# Fitting a nanobody to a bacterial molybdenum cofactor carrier

The starting design is a 122-residue nanobody that rests all three CDR loops, and part of its framework, against a bacterial molybdenum cofactor carrier.

Target sequence: MRCKKPATPSGSAPRPAPRCPTPRNLLPRSDVSLETIVSGGQTGVDRAALDVALALGLEAGGFCPRGRRAEDGRIPARYPLRETAARAYAERTRRNVHAADATIVLTQQAPTNGTALTLRTARAAGVPFRHVCLPATEDAVTATRRWLVQEEVRTLNVAGPRASEEPGVYDAAQAFLERVLKESGC

Starting nanobody: EVQLVESGGGVVQPGGSLRLSCAASGFTLSSHRNYWYRQAAGIERELIASINTSGGTKYVDSVKGRFTISRDNSENTMYLQMNSLRAEDTGLYYCASRARGEGRFGRRYAYWGQGTLVTVSS

Computed backbone of the complex, before any changes:
Amino acid sequence: MRCKKPATPSGSAPRPAPRCPTPRNLLPRSDVSLETIVSGGQTGVDRAALDVALALGLEAGGFCPRGRRAEDGRIPARYPLRETAARAYAERTRRNVHAADATIVLTQQAPTNGTALTLRTARAAGVPFRHVCLPATEDAVTATRRWLVQEEVRTLNVAGPRASEEPGVYDAAQAFLERVLKESGC
Amino acid sequence: EVQLVESGGGVVQPGGSLRLSCAASGFTLSSHRNYWYRQAAGIERELIASINTSGGTKYVDSVKGRFTISRDNSENTMYLQMNSLRAEDTGLYYCASRARGEGRFGRRYAYWGQGTLVTVSS
Repeated sequence: MRCKKPATPSGSAPRPAPRCPTPRNLLPRSDVSLETIVSGGQTGVDRAALDVALALGLEAGGFCPRGRRAEDGRIPARYPLRETAARAYAERTRRNVHAADATIVLTQQAPTNGTALTLRTARAAGVPFRHVCLPATEDAVTATRRWLVQEEVRTLNVAGPRASEEPGVYDAAQAFLERVLKESGC
Repeated sequence: EVQLVESGGGVVQPGGSLRLSCAASGFTLSSHRNYWYRQAAGIERELIASINTSGGTKYVDSVKGRFTISRDNSENTMYLQMNSLRAEDTGLYYCASRARGEGRFGRRYAYWGQGTLVTVSS
């Protein structure tokens, strides 16, 4: 699947959004049975996934490299990750694919490096997987919810590029996961 | 012991039909998420159809409308009905079964059959 760059806005002022009823921003959706998000703890998509899980009261977890390695240094202790024996990222990536009911990959650009490894690992293992281009359309959000229901996902592995590979990907991944998993405020 | 055994492969002309079977023993198929994969020569194995524990089904676009996955719980067997077969459907077909894990680090069991060959040629 190829991701496209978002269109540059025209510069016209948008119409004000309609007022919503009292929001239910901190509740996970009742129509999705997700209990746990796992990731490798890297910057970018991995970290956004863990932060969303903690904010929604879902369980967070996953495997990280020996030494809790990430590009920004040691992964903070608040993320309840288990170290693999290897210092290399590849082993924790494989372990996270196999620890989940399904894998989702979030990117703004075409998958490369560790993200491509995640896709190959899920395909080879026969683990259900989905790739979503960010920022996601409403159709992609709805399709992701349907996919989570169809695959009966209780534990989801979330993967994607590190922040240095795709600037802004943390915020984009966080926004997408919130749109998929939070009860709608509107 | 746990086993998945595929059967029903064979040689068929384009436009023809085949029904593959996947018989499970050693576990209850309906308690698992169940899948059909295929592998053409020189290509990575691809997921083509799934059926979940509730009976919900999903297909890749290349087989939608032509293939139907189903499960007979009394026979502990799932099926792939393949209609309107094309040359590109030629390959080795595998069934697979995945248990749901418990907890955030629970392992997911994956059982695989040995495959059954489907050849579509005129």

Numbering runs sequentially along each chain, without an antibody scheme. All structures and binding effects here are computed, not measured.

CDR1 and CDR2 meet the target around Gln150, Glu151 and Glu152, while the framework lies along target residues Arg123 to Gly126. The arginine-rich CDR3 forms salt bridges with target Glu59 and Asp101, and sets its Phe105 against target Phe63 and Arg82. Each step mutates the template, meaning the best design so far.

## Step 1: R104L

Problem: What is the expected affinity change for R104L?

Solution: None to speak of, and the template stays. In CDR3, Arg104 lies against target Thr36 and pairs with target Glu59. Leucine gives up the salt bridge, keeps Thr36 and reaches target Gly61, which binder Phe105 lets go. In this background the charge pair seems dispensable, or else leucine's packing makes up for it.

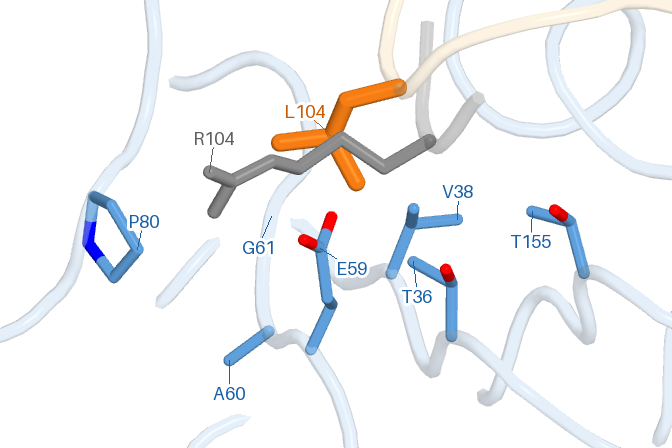
R104L, with the old side chain in gray, the new one in orange, and target residues including Thr36, Glu59 and Gly61 in blue. In every panel, a dashed line is a polar contact in that particular model; the text counts only contacts that most of the models share.

## Step 2: G56Y

Problem: Does G56Y reduce predicted binding?

Solution: Yes, it does, so the template stands. The backbone of CDR2 Gly56 hydrogen-bonds to target Gln150. With tyrosine there, the nanobody cannot be placed reliably, so no new contacts explain the loss. The loop, as it stands, may struggle to accommodate a large ring.

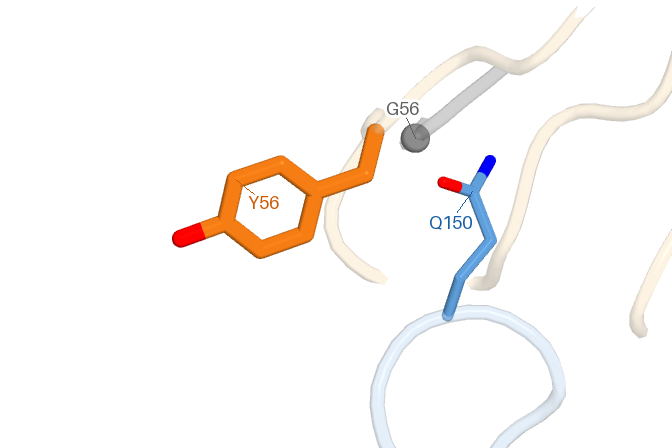
G56Y beside target Gln150.

## Step 3: R107E and A110L

Problem: What do R107E and A110L do to affinity?

Solution: They raise predicted affinity greatly, and both enter the template. Neither original CDR3 residue has a lasting target contact. Glu107 now forms a salt bridge with target Arg95 and nestles against target Phe63, His98 and Ala99, while Leu110 reaches target Ala125. Elsewhere, binder Lys58 pairs with target Glu151, and binder Tyr35 moves its hydrogen bond from Glu151 to the backbone of target Gly126.

Reversing the charge plausibly turns repulsion from Arg95 into attraction, and leucine spans a gap that alanine cannot. Their separate shares of the gain are unknown.

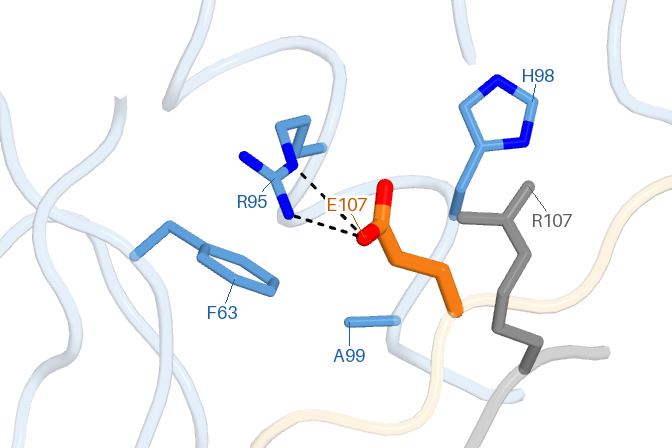
R107E among target Phe63, Arg95, His98 and Ala99.

## Step 4: K58S and F105L

Problem: In which direction does binding move with K58S and F105L?

Solution: Downward: modelled binding deteriorates, and neither is kept. In CDR2, Ser58 touches target Gln150 but cannot replace lysine's salt bridge to target Glu151. In CDR3, Leu105 retains target Gly62, Phe63 and Arg82 but misses Leu81, which the phenyl ring reaches. The lost charge, the smaller nonpolar surface or both could be responsible.

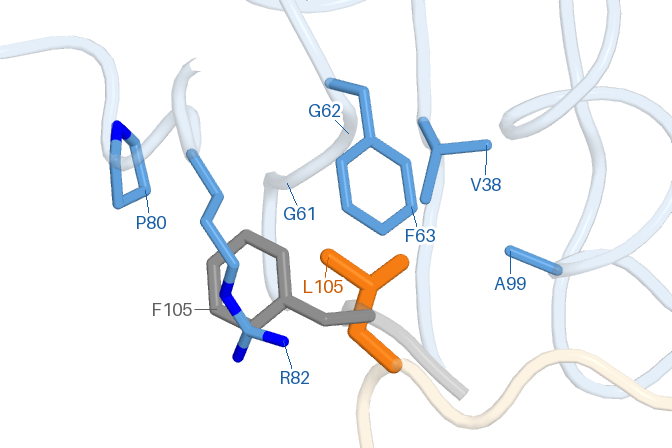
F105L with target residues including Gly62, Phe63 and Arg82.

## Step 5: T53P

Problem: Is T53P a gain-of-affinity mutation?

Solution: Yes, predicted affinity improves, and Pro53 joins the template. CDR2 Thr53 hydrogen-bonds to target Glu152 through both backbone and side chain. Proline can donate neither bond and simply rests against the glutamate, while binder Asn52 loses its own contact there. The contacts alone do not explain the gain; proline's ring may hold the loop in a useful shape.

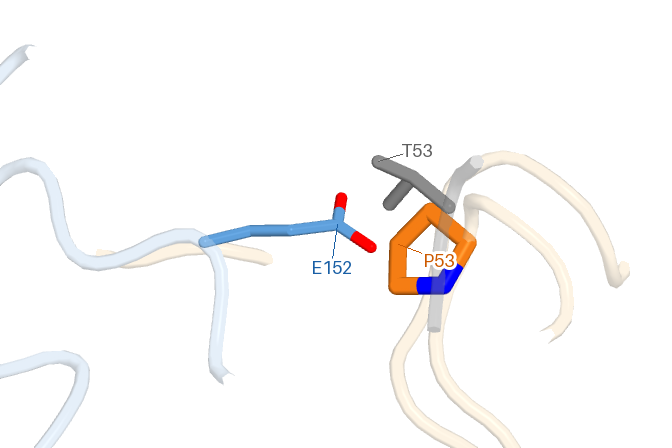
T53P beside target Glu152.

## Step 6: G106W

Problem: What affinity change is expected from G106W?

Solution: A large decrease, so glycine stays. CDR3 Gly106 only grazes target His98 and Ala99, and the tryptophan variant finds no dependable binding position. Sitting between binder Phe105 and Glu107, this residue probably needs to be small or flexible for its neighbours to settle.

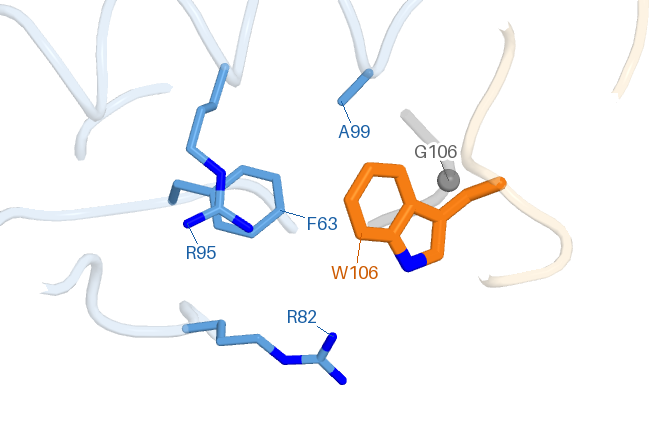
G106W laid onto the earlier design's pose, near target Phe63, Arg82, Arg95 and Ala99.

## Step 7: R100Q and G103H

Problem: Do R100Q and G103H reduce binding?

Solution: Yes, predicted binding falls sharply, and both are dropped. CDR3 Arg100 lies against target Arg154 despite their like charges. Glutamine exchanges that contact for a hydrogen bond to the backbone of target Glu152. Binder His103, like the glycine before it, merely skims the target. Binder Arg104 also loses its salt bridge to target Glu59, and binder Pro53 its contact with Glu152. Any relief of repulsion appears outweighed by wider disturbance from one or both mutations.

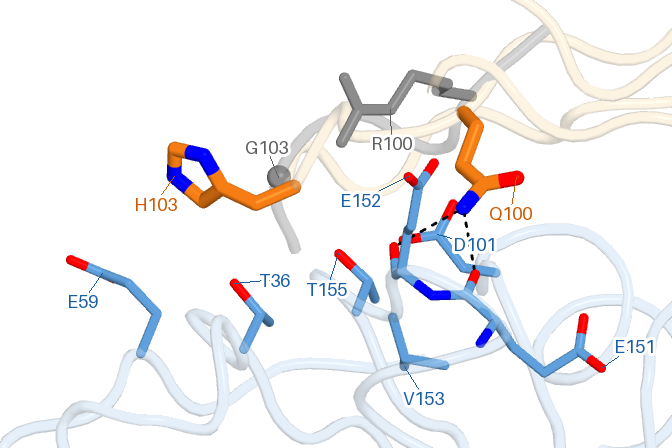
R100Q and G103H with target residues including Thr36, Glu59, Glu152 and Thr155.

## Step 8: R98M and Y109T

Problem: Put simply, what do R98M and Y109T do to affinity?

Solution: They reduce computed affinity, leaving the template as it is. CDR3 Arg98 hydrogen-bonds to the backbone of target His98 and Ala100. Methionine has no side-chain donor and leans on target Gly126 instead. Binder Thr109 scarcely reaches target His98, where the tyrosine sits snugly. The nanobody also shifts, suggesting that one or both original residues help position it.

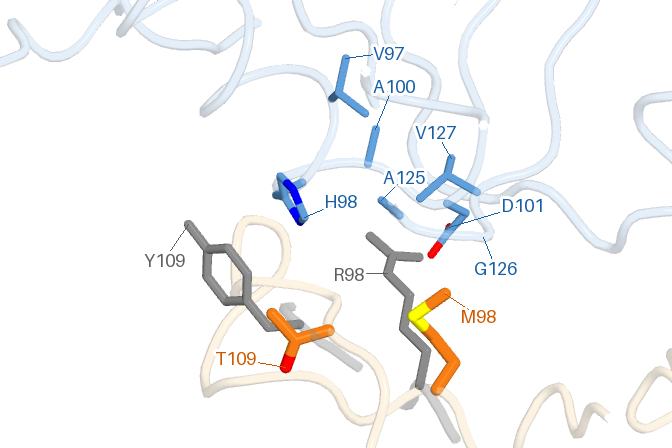
R98M and Y109T with target residues including His98, Ala100 and Gly126.

## Step 9: P53S

Problem: Which way, if any, does P53S move binding?

Solution: Downward, in the prediction, so proline remains. Binder Ser53 restores both hydrogen bonds to target Glu152, and binder Asn52 touches that residue again. Serine and threonine thus make the same bonds and both trail proline, supporting the idea that loop shape matters more here.

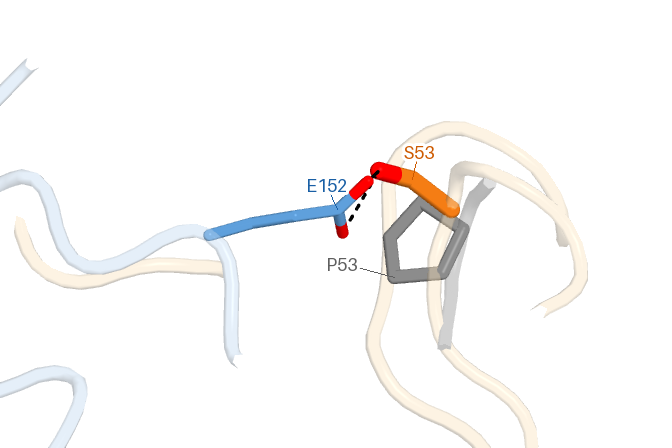
P53S beside target Glu152.

## Step 10: R104M and L110M

Problem: Do R104M and L110M bring a gain in affinity?

Solution: No, they greatly reduce predicted affinity and are discarded. In this template, binder Arg104 runs along target Glu59, Ala60 and Gly61, with a salt bridge to Glu59 and a backbone hydrogen bond to target Gly62. Binder Leu110 covers target Ala125. The variant has no trustworthy pose to compare. Since leucine at 104 is tolerated in step 1, losing the charge cannot be assumed to explain everything.

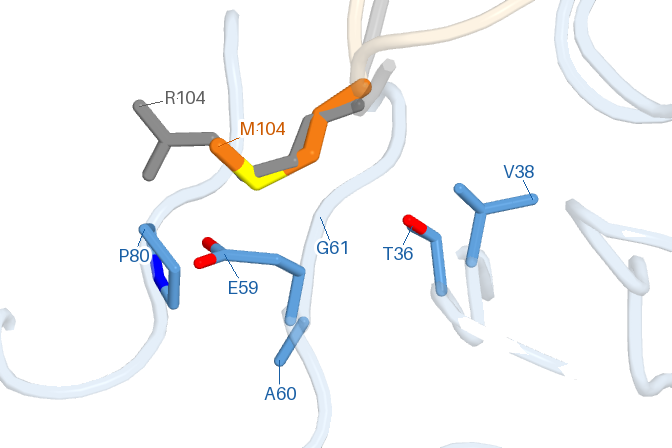
R104M with target residues including Glu59, Ala60 and Gly61.

## Step 11: N52T and G56Y

Problem: What is the expected affinity change for N52T with G56Y?

Solution: An increase, and both are carried forward. In CDR2, Asn52 bonds to the backbone of target Gln150, whereas Thr52 bonds to target Glu152. Binder Gly56 has no stable contact in this template, but Tyr56 lies across target Gln150 and Glu151, and binder Lys58 adds packing against Glu151.

The same tyrosine does harm in step 2, so context evidently matters. Thr52 may make room for it, though Pro53 and the CDR3 mutations have also arrived since then.

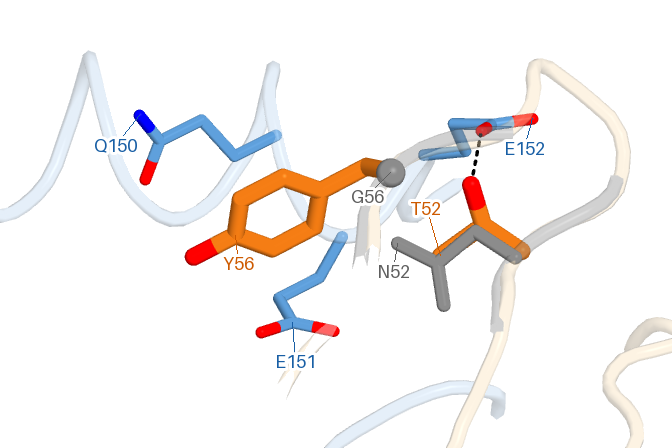
N52T and G56Y beside target Gln150, Glu151 and Glu152.

## Step 12: R98H

Problem: Does R98H weaken binding?

Solution: Yes, modelled binding drops steeply, and arginine is retained. Binder Arg98 donates hydrogen bonds to the backbone of target His98 and Ala100, while the histidine variant has no reliable placement. Shorter and mostly uncharged, histidine probably cannot serve those carbonyls. This single mutation isolates the importance of Arg98, which step 8 could not.

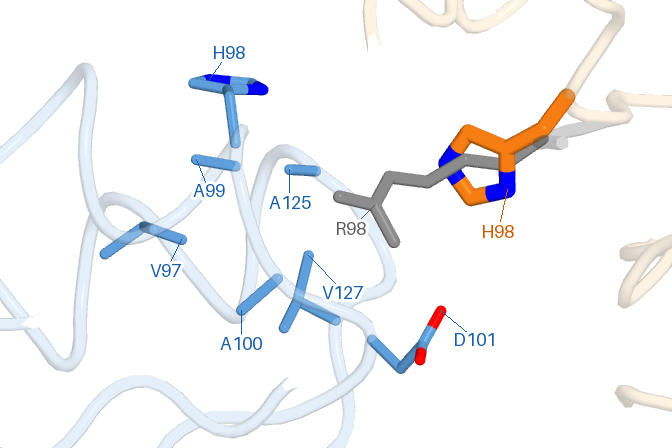
R98H laid onto the earlier design's pose, with target residues including His98, Ala100 and Asp101.

## Step 13: R100K and Y109K

Problem: What happens to affinity with R100K and Y109K?

Solution: It is predicted to fall a long way, so the template holds. Binder Arg100 touches target Arg154 and bonds to the backbone of target Glu152, and binder Tyr109 rests on target His98. Neither lysine keeps a steady contact, and binder Glu107 loses packing against target Phe63 and Arg95. A flexible amine seems a poor substitute for a flat group at one or both sites.

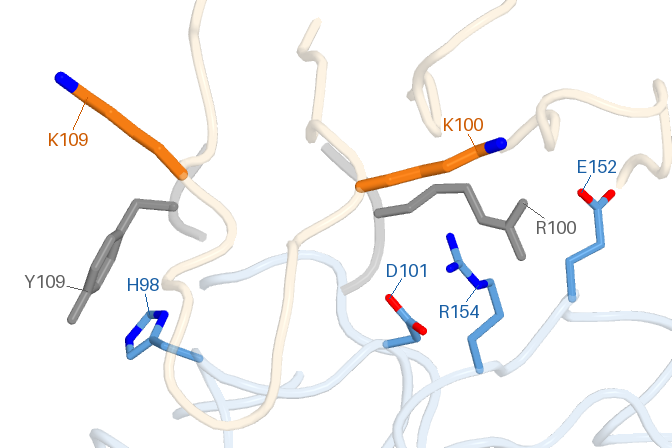
R100K and Y109K with target His98, Asp101, Glu152 and Arg154.

## Step 14: R104N and R108T

Problem: For R104N with R108T, what is the direction of any change in binding?

Solution: Steeply downward, as computed, and neither is adopted. Binder Asn104 loses arginine's hold on target Glu59 through Gly62. Binder Thr108 keeps the backbone pairing with target His98, but binder Arg98 loses its bond to that residue, and binder Arg100 swaps its partners for target Asp101. The contacts point toward the short asparagine, although threonine may share the blame.

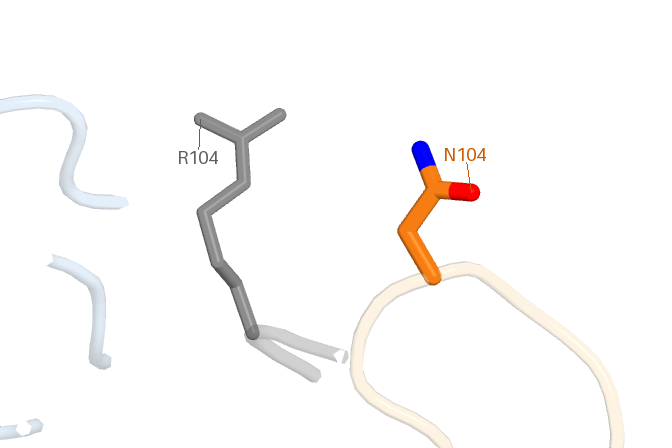
R104N, with the old binder laid onto the new pose.

## Step 15: E107Y and L110Y

Problem: Are E107Y and L110Y a gain-of-affinity pair?

Solution: No, expected affinity is much lower, and the template is unchanged. Binder Tyr107 keeps only target His98, giving up the salt bridge to target Arg95 and the packing around it. Binder Tyr110 trades leucine's packing for a hydrogen bond to the backbone of target Ala125. Binder Tyr35 and Tyr37 both lose their bonds to target Gly126, so the added bulk may unseat neighbouring parts of the interface.

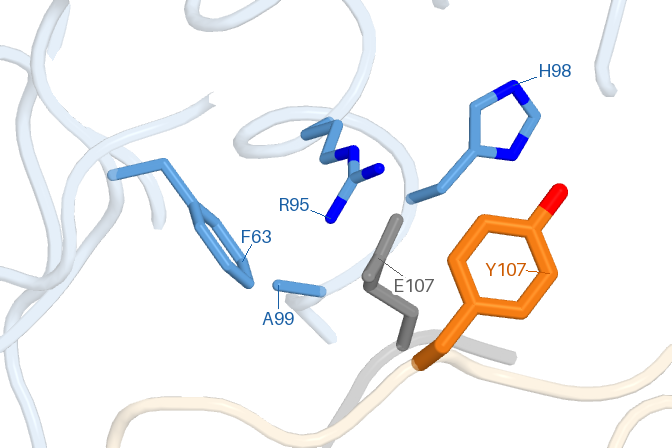
E107Y among target Phe63, Arg95, His98 and Ala99.

## Step 16: R33K and E107P

Problem: What change in affinity is expected for R33K with E107P?

Solution: A large decrease, and both are set aside. CDR1 Arg33 rests on target Pro128 and holds target Glu151 by a salt bridge and a bond to its backbone. Binder Glu107 pairs with target Arg95. The variant's placement is too uncertain to read. Lysine offers fewer hydrogen bonds, and proline removes a charge while constraining CDR3, so either could contribute.

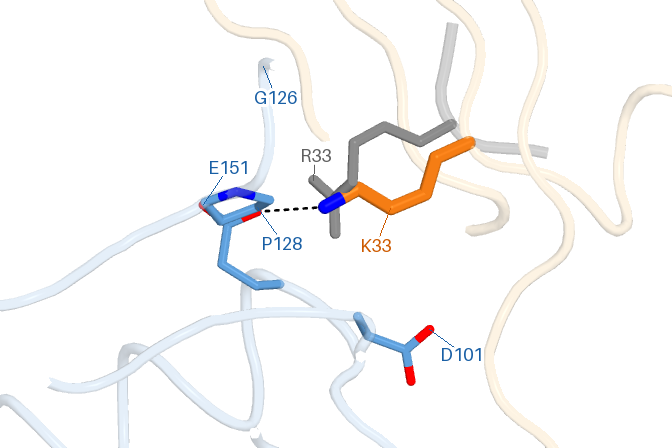
R33K with target Asp101, Gly126, Pro128 and Glu151.

## The final design and what the target wants

The best design is the template from step 11, carrying N52T, T53P, G56Y, R107E and A110L. It is predicted to bind far better than the start, with a confidently modelled interface.

Final nanobody: EVQLVESGGGVVQPGGSLRLSCAASGFTLSSHRNYWYRQAAGIERELIASITPSGYTKYVDSVKGRFTISRDNSENTMYLQMNSLRAEDTGLYYCASRARGEGRFGERYLYWGQGTLVTVSS

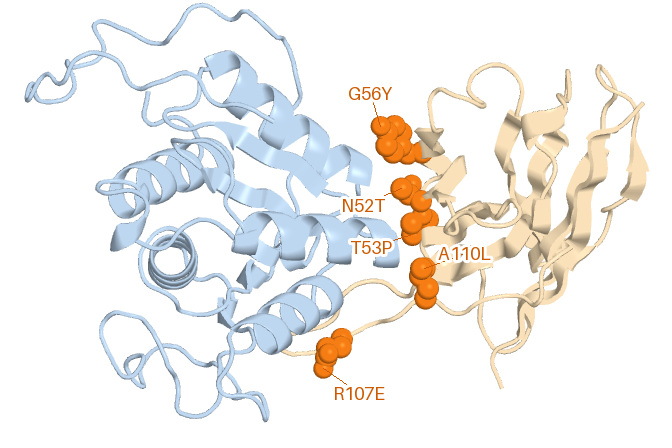
The whole final complex, with the target in pale blue, the binder in pale orange and the side chains that differ from the start as orange spheres.

In CDR3, the predictions favor an acidic Glu107 facing target Arg95, together with a nonpolar Leu110 on target Ala125. They favor arginine at binder position 98 to reach the target backbone, and glycine at 106. Paired mutations give less direct support for binder Arg100 and Arg104, and for aromatic rings at 105, near target Phe63, and 109, on target His98.

Along target Gln150 to Glu152, they favor a rigid Pro53 in the binder, with Thr52 and Tyr56 together. Binder Arg33 and Lys58 supply positive charge to target Glu151, while binder Tyr35 and Tyr37 hold the backbone of target Gly126.

The predictions argue against tryptophan at binder position 106, shortening Arg98, replacing Glu107, and trading Pro53 for extra hydrogen bonds. They also caution against removing Arg100 merely because a like charge sits nearby, or assuming that Tyr56 suits every background.